# Fitting a Minibinder to a RimJ/RimL Acetyltransferase

A tryptophan flanked by acidic and basic side chains marks one helix of this site, offering a broad aromatic surface amid charges. It belongs to the target, a RimJ/RimL family protein N-acetyltransferase from Acidobacteriaceae. All structures and binding effects here are computed, and none is measured in a laboratory.

Target sequence: MRAPIETDRLLLRPLTSADEPALAAILGDAETMLWYPHPLTRDEVGEWIERQLGRYENGSGLLGLVEKRTGELIGDCGAVWQDVEGVAELEIGYHVKRQLWNRGFATEAAKATIDDAFRRIGAGTVISMIRPGNGASRRVAEKNGLTLDRVVFWHDYQHCVYRLSKKRNEDE

Starting binder, 84 residues: MSEEDRELLAFLVELFEQDVEAFVAYIHENLSPRIPFLLDEAMIILERRHGPSEDFKDKYGKLALANFPGAGGSSDLDEFFRRR

Co-folded model of the target and the binder:
Amino acid sequence: MRAPIETDRLLLRPLTSADEPALAAILGDAETMLWYPHPLTRDEVGEWIERQLGRYENGSGLLGLVEKRTGELIGDCGAVWQDVEGVAELEIGYHVKRQLWNRGFATEAAKATIDDAFRRIGAGTVISMIRPGNGASRRVAEKNGLTLDRVVFWHDYQHCVYRLSKKRNEDE
Amino acid sequence: MSEEDRELLAFLVELFEQDVEAFVAYIHENLSPRIPFLLDEAMIILERRHGPSEDFKDKYGKLALANFPGAGGSSDLDEFFRRR
């Protein structure tokens, strides 16, 4: 089982099939899913959860974001390997329930995920791939110290590749 | 890109340059499946034109705080959609 990550306000834990209804309310929202072809149906959320469950065996995948105060699932965040222009990159991704945007939850979750990636996974570098127009998501990356590396054409759209490399002396 | 899309793109770029708050209002009032694509293209143009100037950073910060567009992303969902 993938070990959970704890922050001040969040528990990042493995998703389960029981999370399907709550996650469907989040990923089925049109504004939350503006940057994707369409919001996910409940069945599609179930399939996407199974996709993450398959990744937990090797220590990657998006975890469920649980707000400690309420016990509510409020999103997901995690690290996933991506092939970007022929290079394997560890991508940090996140989604937060629309009603809780602009409260620092995405930044907090992504920070903890980056730290976990550097220490547990041993990654030397992490990225986030963000549509150029998605200003809120780009700001989360910037707040966590990622800088714009380049723009790539990825799966039919331009994406900003934000990058952060592990500082050598912090891990020695 | 259609002629209509090119005209709207040019309009969006100019609107952002003149008044970022009006730009945000326009997007909220006219939201459609075309808008994310045009926002991507507009931001590429604006960043190329203005670079990391303080004026651009300020306007971009206001866009990011406008609670639009959505706060999140993962290319895993992009890949999930493509494999379907």

That tryptophan is target Trp48. The binder's fifth helix lies against it, while its third helix meets the target loops carrying Trp35 and Arg131. Every edit is in the binder, and each mutant is built from and compared with the current lead, initially the starting design.

## Around target His155 and Arg138

Problem: Can you tell whether Pro52Ala with Glu79Asp damages the interface?

Solution: No, predicted binding holds, and the lead stays. Binder loop position 52 makes no lasting contact either way. In helix 5, the shorter Asp79 trades packing on target His155 for a hydrogen bond to it and a salt bridge with target Arg51, apparently an even exchange.

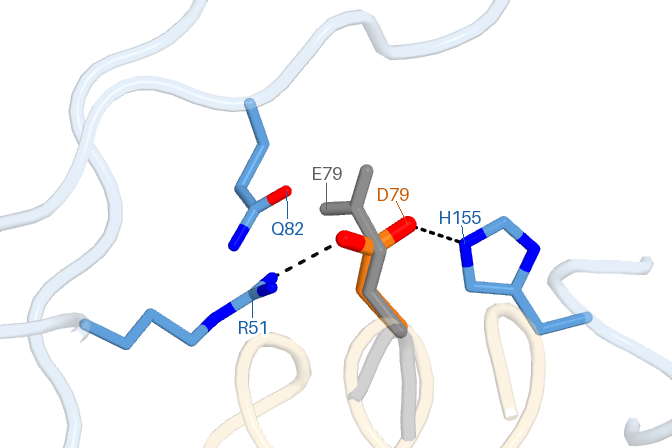
Glu79Asp beside target Arg51, Gln82 and His155, with the old side chain gray, the new one orange and target residues blue. These views use one predicted model apiece and draw its polar contacts as dashes; the text goes by what most predictions agree on, which may be fewer bonds.

Problem: Do Asn30His, Pro36Leu and Tyr60Arg weaken or strengthen the binder's grip?

Solution: They strengthen the predicted grip, making this mutant the current lead. In helix 4, Arg60 loses tyrosine's hydrogen bond to target Arg138 but forms a salt bridge with target Glu142, which may outweigh having two arginines close together. Binder Leu36 covers target Leu34 and Trp35 as proline did, and binder His30 stays off the interface. No edit earns the credit alone.

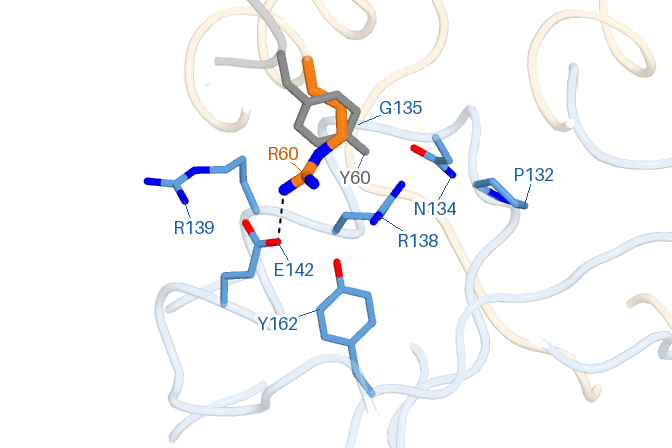
Tyr60Arg near target Gly135, Arg138 and Glu142.

Problem: If the binder carried Phe37Tyr, Gly72Ala, Phe80Tyr and Arg82Leu, would it bind more strongly?

Solution: No, modelled binding stays about the same, so the lead stands. Binder Tyr80 keeps its ring against target Trp48 and adds a hydrogen bond to that residue's backbone. Binder Leu82 gives up the salt bridge with target Asp156, Ala72 gains packing on target His95, and Tyr37 makes no stable contact. Gains and losses may cancel.

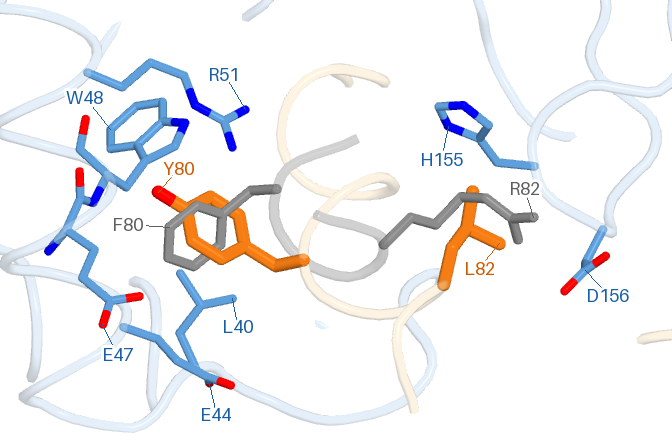
Phe80Tyr and Arg82Leu with target Trp48, Arg51, His155 and Asp156.

## Helix 3 and its neighbours

Problem: Does Asp40Glu with Asp58Tyr weaken or strengthen binding?

Solution: It weakens predicted binding greatly, and the lead is kept. In helix 3, Glu40 retains the salt bridge with target Arg131 but loses the hydrogen bond to the backbone of target Gly133. One extra methylene may spoil that geometry. Binder position 58 also loses a faint contact with target Arg139, so the cause is not isolated.

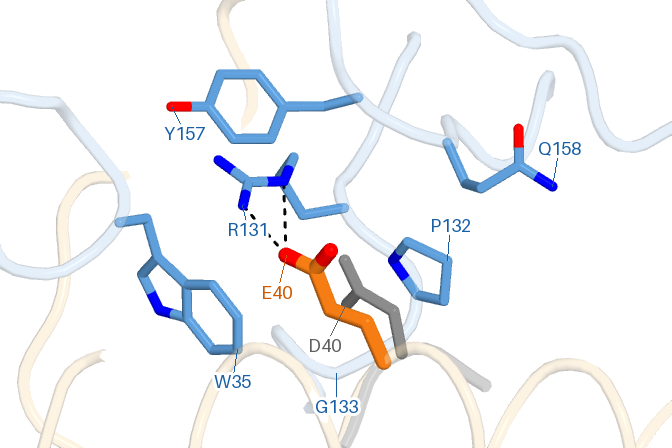
Asp40Glu among target Trp35, Arg131, Pro132 and Gly133.

Problem: Rate Leu31Asn, Phe37Gln, Leu77Lys and Glu79Asp together: helps, hurts or neutral?

Solution: Neutral in the prediction, leaving the lead in place. The binder shifts its pose, and Lys77 abandons leucine's pocket among target Met33, Tyr36, Trp48 and His95. Binder Phe80 moves onto target Met33 and Tyr36, while Asp79 pairs with target Arg51 and Arg55, perhaps compensating. Binder Asn31 still touches target Leu34, and Gln37 reaches target Tyr157.

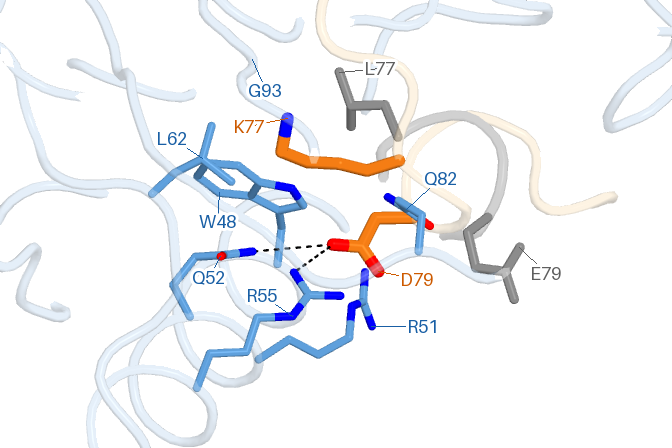
Leu77Lys and Glu79Asp near target Trp48, Arg51, Arg55 and Gln82.

Problem: Do Met43Asp, Leu63Val and Phe80Trp improve complementarity with the target?

Solution: No, computed binding worsens sharply, and the edits are dropped. The contacts explain little: binder Asp43 gains a salt bridge with target Arg138, Trp80 still packs on target Trp48, and Val63 loses only a marginal contact. The bulkier ring may crowd its neighbours, since binder Leu77 leaves target Met33.

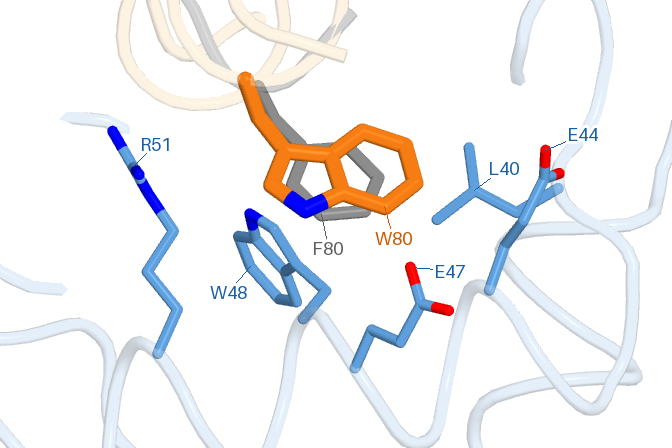
Phe80Trp against target Leu40, Glu44, Trp48 and Arg51.

Problem: Would you expect Phe37Leu with Asp40Tyr to damage the interface?

Solution: Yes, predicted binding suffers badly, so the lead remains. The mutant cannot be placed reliably on the target. Binder Phe37 only grazes target Arg131, whereas Asp40 forms a salt bridge with it, making the large, uncharged tyrosine the likelier cause.

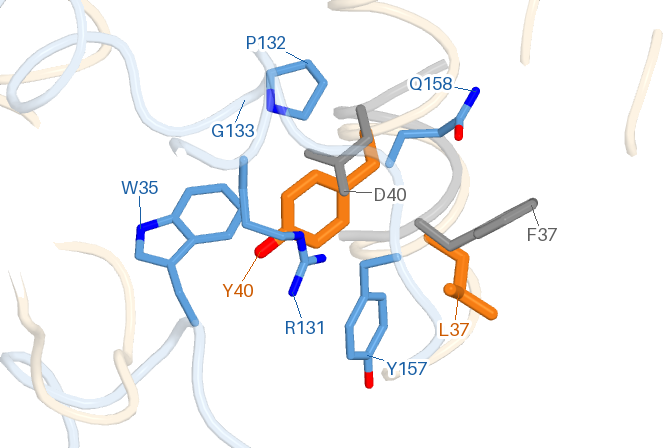
Asp40Tyr and Phe37Leu, overlaid on the lead's pose, near target Trp35, Arg131 and Gly133.

Problem: What do Phe37Leu, Glu47Lys, Arg60Lys and Asp78Ala do to the grip?

Solution: They weaken the modelled grip considerably and are discarded. Binder Lys47 reverses the charge that paired with target Arg138, and Lys60 fails to hold target Glu142. Binder Ala78 keeps target Tyr36 but loses target His155. Binder Leu37 picks up target Tyr157, which seems too little to repay two lost salt bridges.

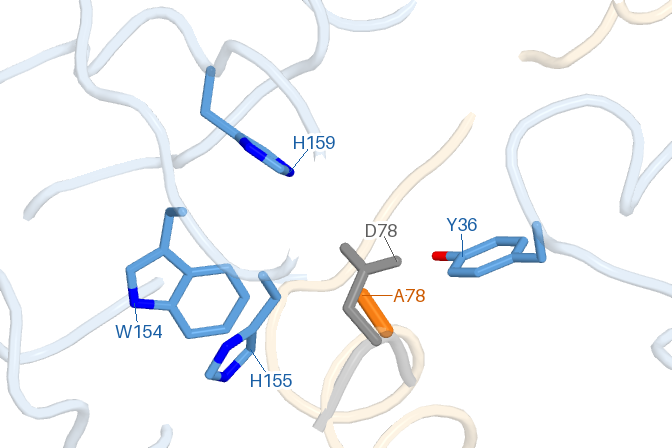
Asp78Ala beside target Tyr36, Trp154, His155 and His159.

## Helix 5 and the loop before it

Problem: With Asp78Ile and Phe81Leu, would binding get stronger?

Solution: Yes, it is predicted to get stronger, and this mutant becomes the current lead. Binder Ile78 packs on target Tyr36, Tyr157 and His159, an aromatic setting that plausibly suits a hydrocarbon better than a carboxylate. The smaller Leu81 releases target Tyr36 but keeps target Pro37, His38 and Leu40. Either edit, or both, could be responsible.

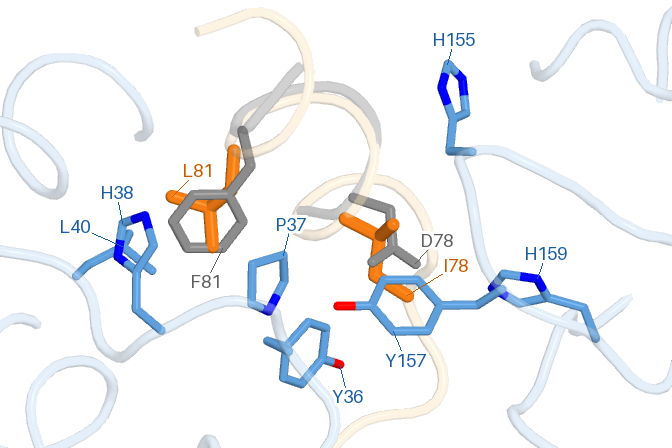
Phe81Leu and Asp78Ile among target Tyr36, Pro37, His38, Leu40 and Tyr157.

Problem: Does Gly70His with Asp76Asn weaken or strengthen binding?

Solution: It weakens computed binding severely, and the lead holds. No dependable pose emerges. In the lead, binder Asp76 pairs with target Arg51 and Arg55, salt bridges that neutral asparagine cannot make. Binder Gly70 hydrogen-bonds through its backbone to target Ser137, and histidine may also restrict that loop.

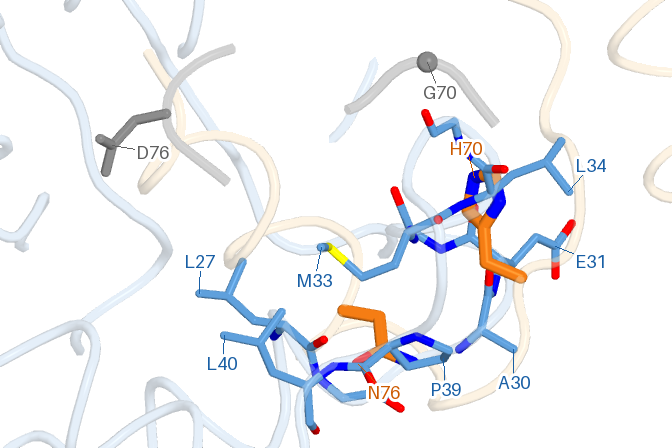
Asp76Asn and Gly70His, overlaid on the lead's pose, with target Glu31, Met33, Leu34 and Trp35.

Problem: Rate Phe37Ala, Glu79Gln, Phe80Leu and Leu81Ile: helps, hurts or neutral?

Solution: The set hurts predicted binding heavily and is not kept. Binder Leu80 touches only target Trp48, whereas phenylalanine also spans target Glu44, Glu47 and Arg51. Binder Gln79 exchanges the salt bridge with target Arg51 for a hydrogen bond to target Gln82. Binder Ala37 and Ile81 keep their predecessors' contacts, so suspicion falls on the other two.

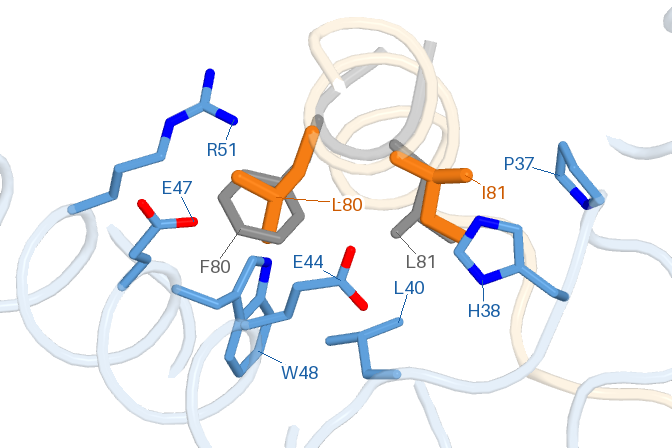
Phe80Leu and Leu81Ile beside target His38, Leu40, Glu44, Trp48 and Arg51.

Problem: Do Leu39Ser, Met43Val, Arg60Lys and Glu79Pro give a better fit?

Solution: No, modelled binding is far worse, and the lead is unchanged. Binder Ser39 hardly reaches target Trp35, and Lys60 again misses target Glu142, although Val43 keeps target Pro132. Binder Pro79 loses the salt bridge with target Arg51 and, lacking a backbone NH, may disturb helix 5.

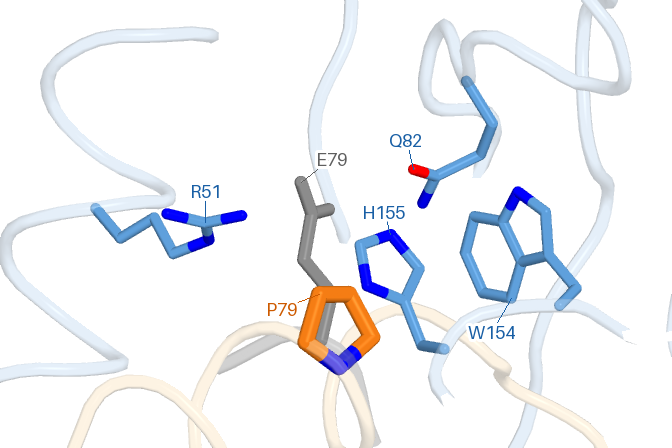
Glu79Pro near target Arg51, Trp154 and His155.

## Around target Trp35 and Trp48

Problem: Can you say whether Leu36Ile, Leu39Asp and Asn67Gln damage the interface?

Solution: Yes, binding is expected to suffer greatly, so the lead stays. The model finds no convincing placement. Binder Leu36 and Leu39 both cover target Trp35 in the lead, and aspartate would bring a charge to that nonpolar patch. Isoleucine's branching could contribute, while binder loop residue Asn67 has little contact to lose.

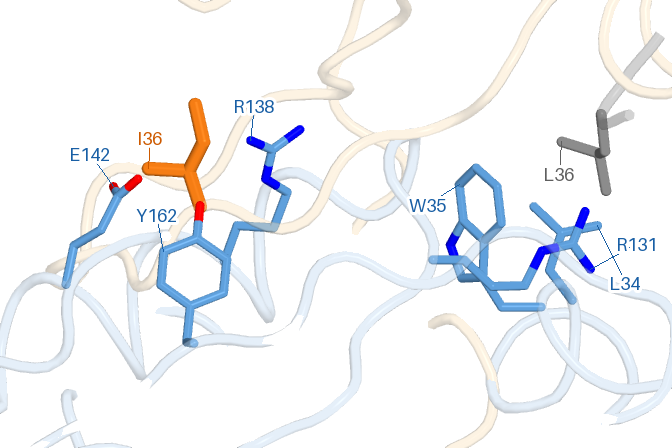
Leu36Ile, overlaid on the lead's pose, near target Leu34 and Trp35.

Problem: Do Phe37Trp, Asp40Gln, Phe68Ile and Arg82Glu weaken or strengthen the grip?

Solution: They weaken the predicted grip drastically and are set aside. With the pose uncertain, only the lead offers clues. Binder Gln40 removes the charge facing target Arg131, and Glu82 could repel arginine's former partner, target Asp156. Binder Ile68 replaces a ring resting on target Leu34 and Trp35, while Trp37 adds bulk at the edge.

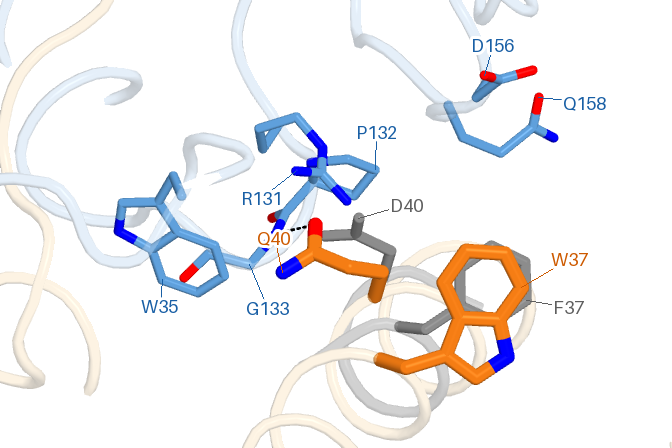
Asp40Gln and Phe37Trp with target Trp35, Arg131, Gly133 and Asp156.

Problem: If the binder carried Leu77Glu, Phe80Val and Arg84Met, would it hold more tightly?

Solution: No, computed binding weakens steeply instead, and the lead remains. The pose shifts: binder Glu77 leaves the hydrophobic pocket for target Arg55, and Val80 leaves target Trp48 for target His155. Binder Met84 loses the terminal salt bridge with target Glu44. The earlier Leu77Lys mutant still had Phe80 to fill in, which may explain why it fared better.

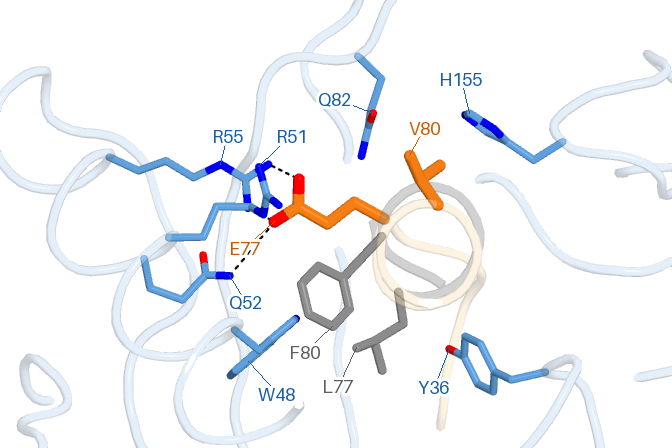
Leu77Glu and Phe80Val among target Tyr36, Trp48, Arg55 and His155.

Problem: Do Asn67Leu, Ser75Asn, Asp76Pro and Glu79Ile weaken or strengthen binding?

Solution: They weaken predicted binding profoundly, and none is kept. No trustworthy complex results. Binder Pro76 and Ile79 remove both acids facing target Arg51. Asparagine may also be too large for binder Ser75's place, where serine hydrogen-bonds to target Glu91 and packs on target Met129 and Trp154. Binder position 67 is peripheral in the lead.

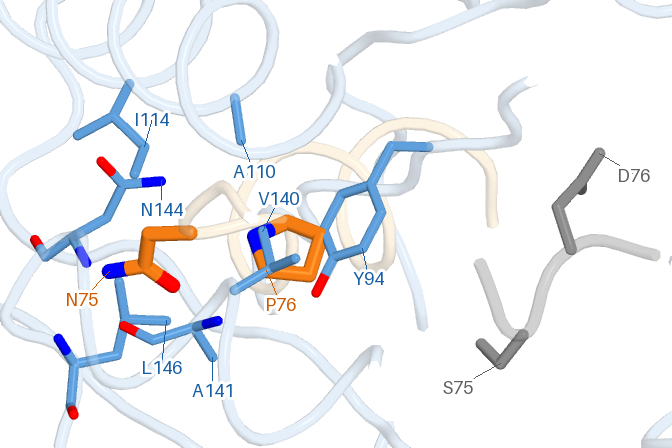
Asp76Pro and Ser75Asn, overlaid on the lead's pose, with target Tyr94, Val140 and Asn144.

Problem: Rate Leu39Ala, Asp40Glu, Asp76Glu and Leu81Gly: helps, hurts or neutral?

Solution: The combination hurts modelled binding, so the lead stands. Binder Ala39 loses target Trp35, and Gly81 replaces side-chain packing with a backbone hydrogen bond to target His38. Binder Glu40 again misses target Gly133. Both new glutamates keep their salt bridges, which may limit the damage.

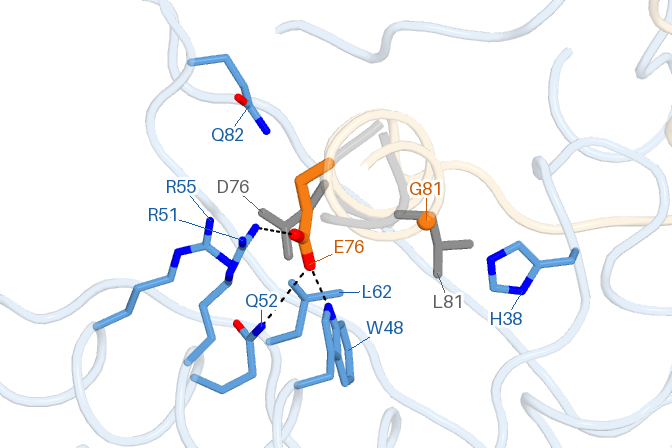
Asp76Glu and Leu81Gly near target His38, Trp48, Arg51 and Arg55.

Problem: Do Ile44Val, His50Tyr, Leu65Glu and Glu79Asp improve complementarity?

Solution: Yes, predicted binding improves, and this mutant becomes the current lead. In helix 4, Glu65 turns a marginal position into a salt bridge with target Arg139. Binder Asp79 keeps target Arg51 and adds a hydrogen bond to target His155. Binder Val44 keeps target Pro132 but loses target Val151, and Tyr50 stays off the interface. Since earlier Glu79Asp mutants were neutral, Glu65 is a plausible but unproven source of the gain.

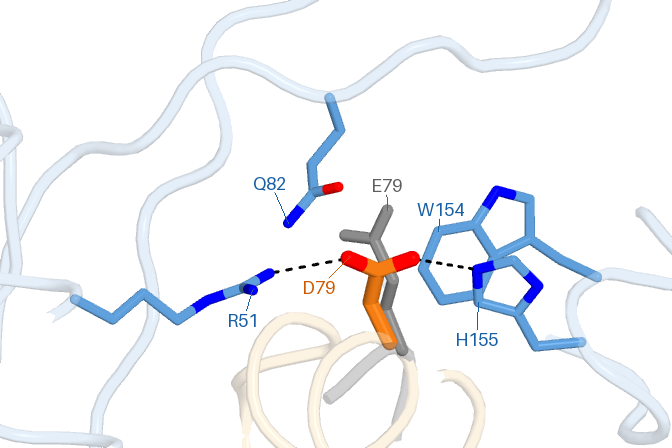
Glu79Asp beside target Arg51, Gln82, Trp154 and His155.

## The whole interface

This lead is the best design overall, with a confidently modelled interface and far better predicted binding than the start. It carries Asn30His, Pro36Leu, Ile44Val, His50Tyr, Tyr60Arg, Leu65Glu, Asp78Ile, Glu79Asp and Phe81Leu.

Final sequence: MSEEDRELLAFLVELFEQDVEAFVAYIHEHLSPRILFLLDEAMVILERRYGPSEDFKDKRGKLAEANFPGAGGSSDLIDFLRRR

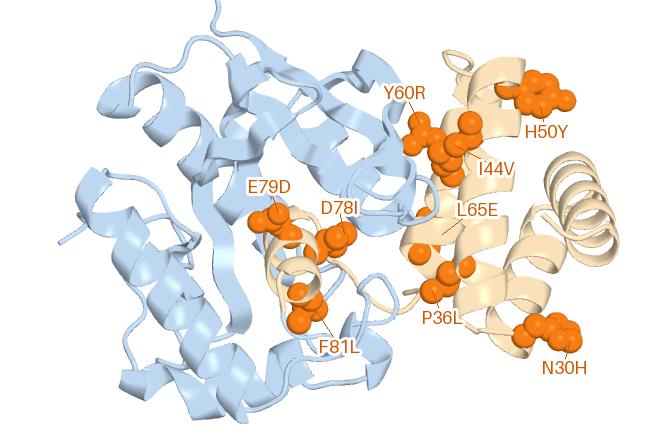
The final complex, with the target pale blue, the binder pale orange and side chains that differ from the start as orange spheres.

Because edits come in groups, each positional preference is an inference. The predictions favor a helix 5 that combines nonpolar packing with acids. Binder Leu77 and a phenylalanine-sized ring at 80 sit against target Trp48, Ile78 meets the aromatics around target Tyr36, and Leu81 covers target Pro37 to Leu40. Acids at binder positions 76 and 79 answer the target's Arg51 and Arg55, while small Ser75 hydrogen-bonds to target Glu91.

Along helices 3 and 4, the predictions favor binder Leu36 and Leu39 over target Trp35, and specifically aspartate at binder position 40, which reaches both target Arg131 and Gly133. Binder Glu47, Arg60 and Glu65 complement target Arg138, Glu142 and Arg139, respectively.

In the binder, the predictions argue against replacing Asp40, removing the charge at 76, reversing it at 47, or substituting lysine for Arg60. They also discourage small or polar residues at 39, tryptophan or aliphatic residues at 80, and prolines in helix 5.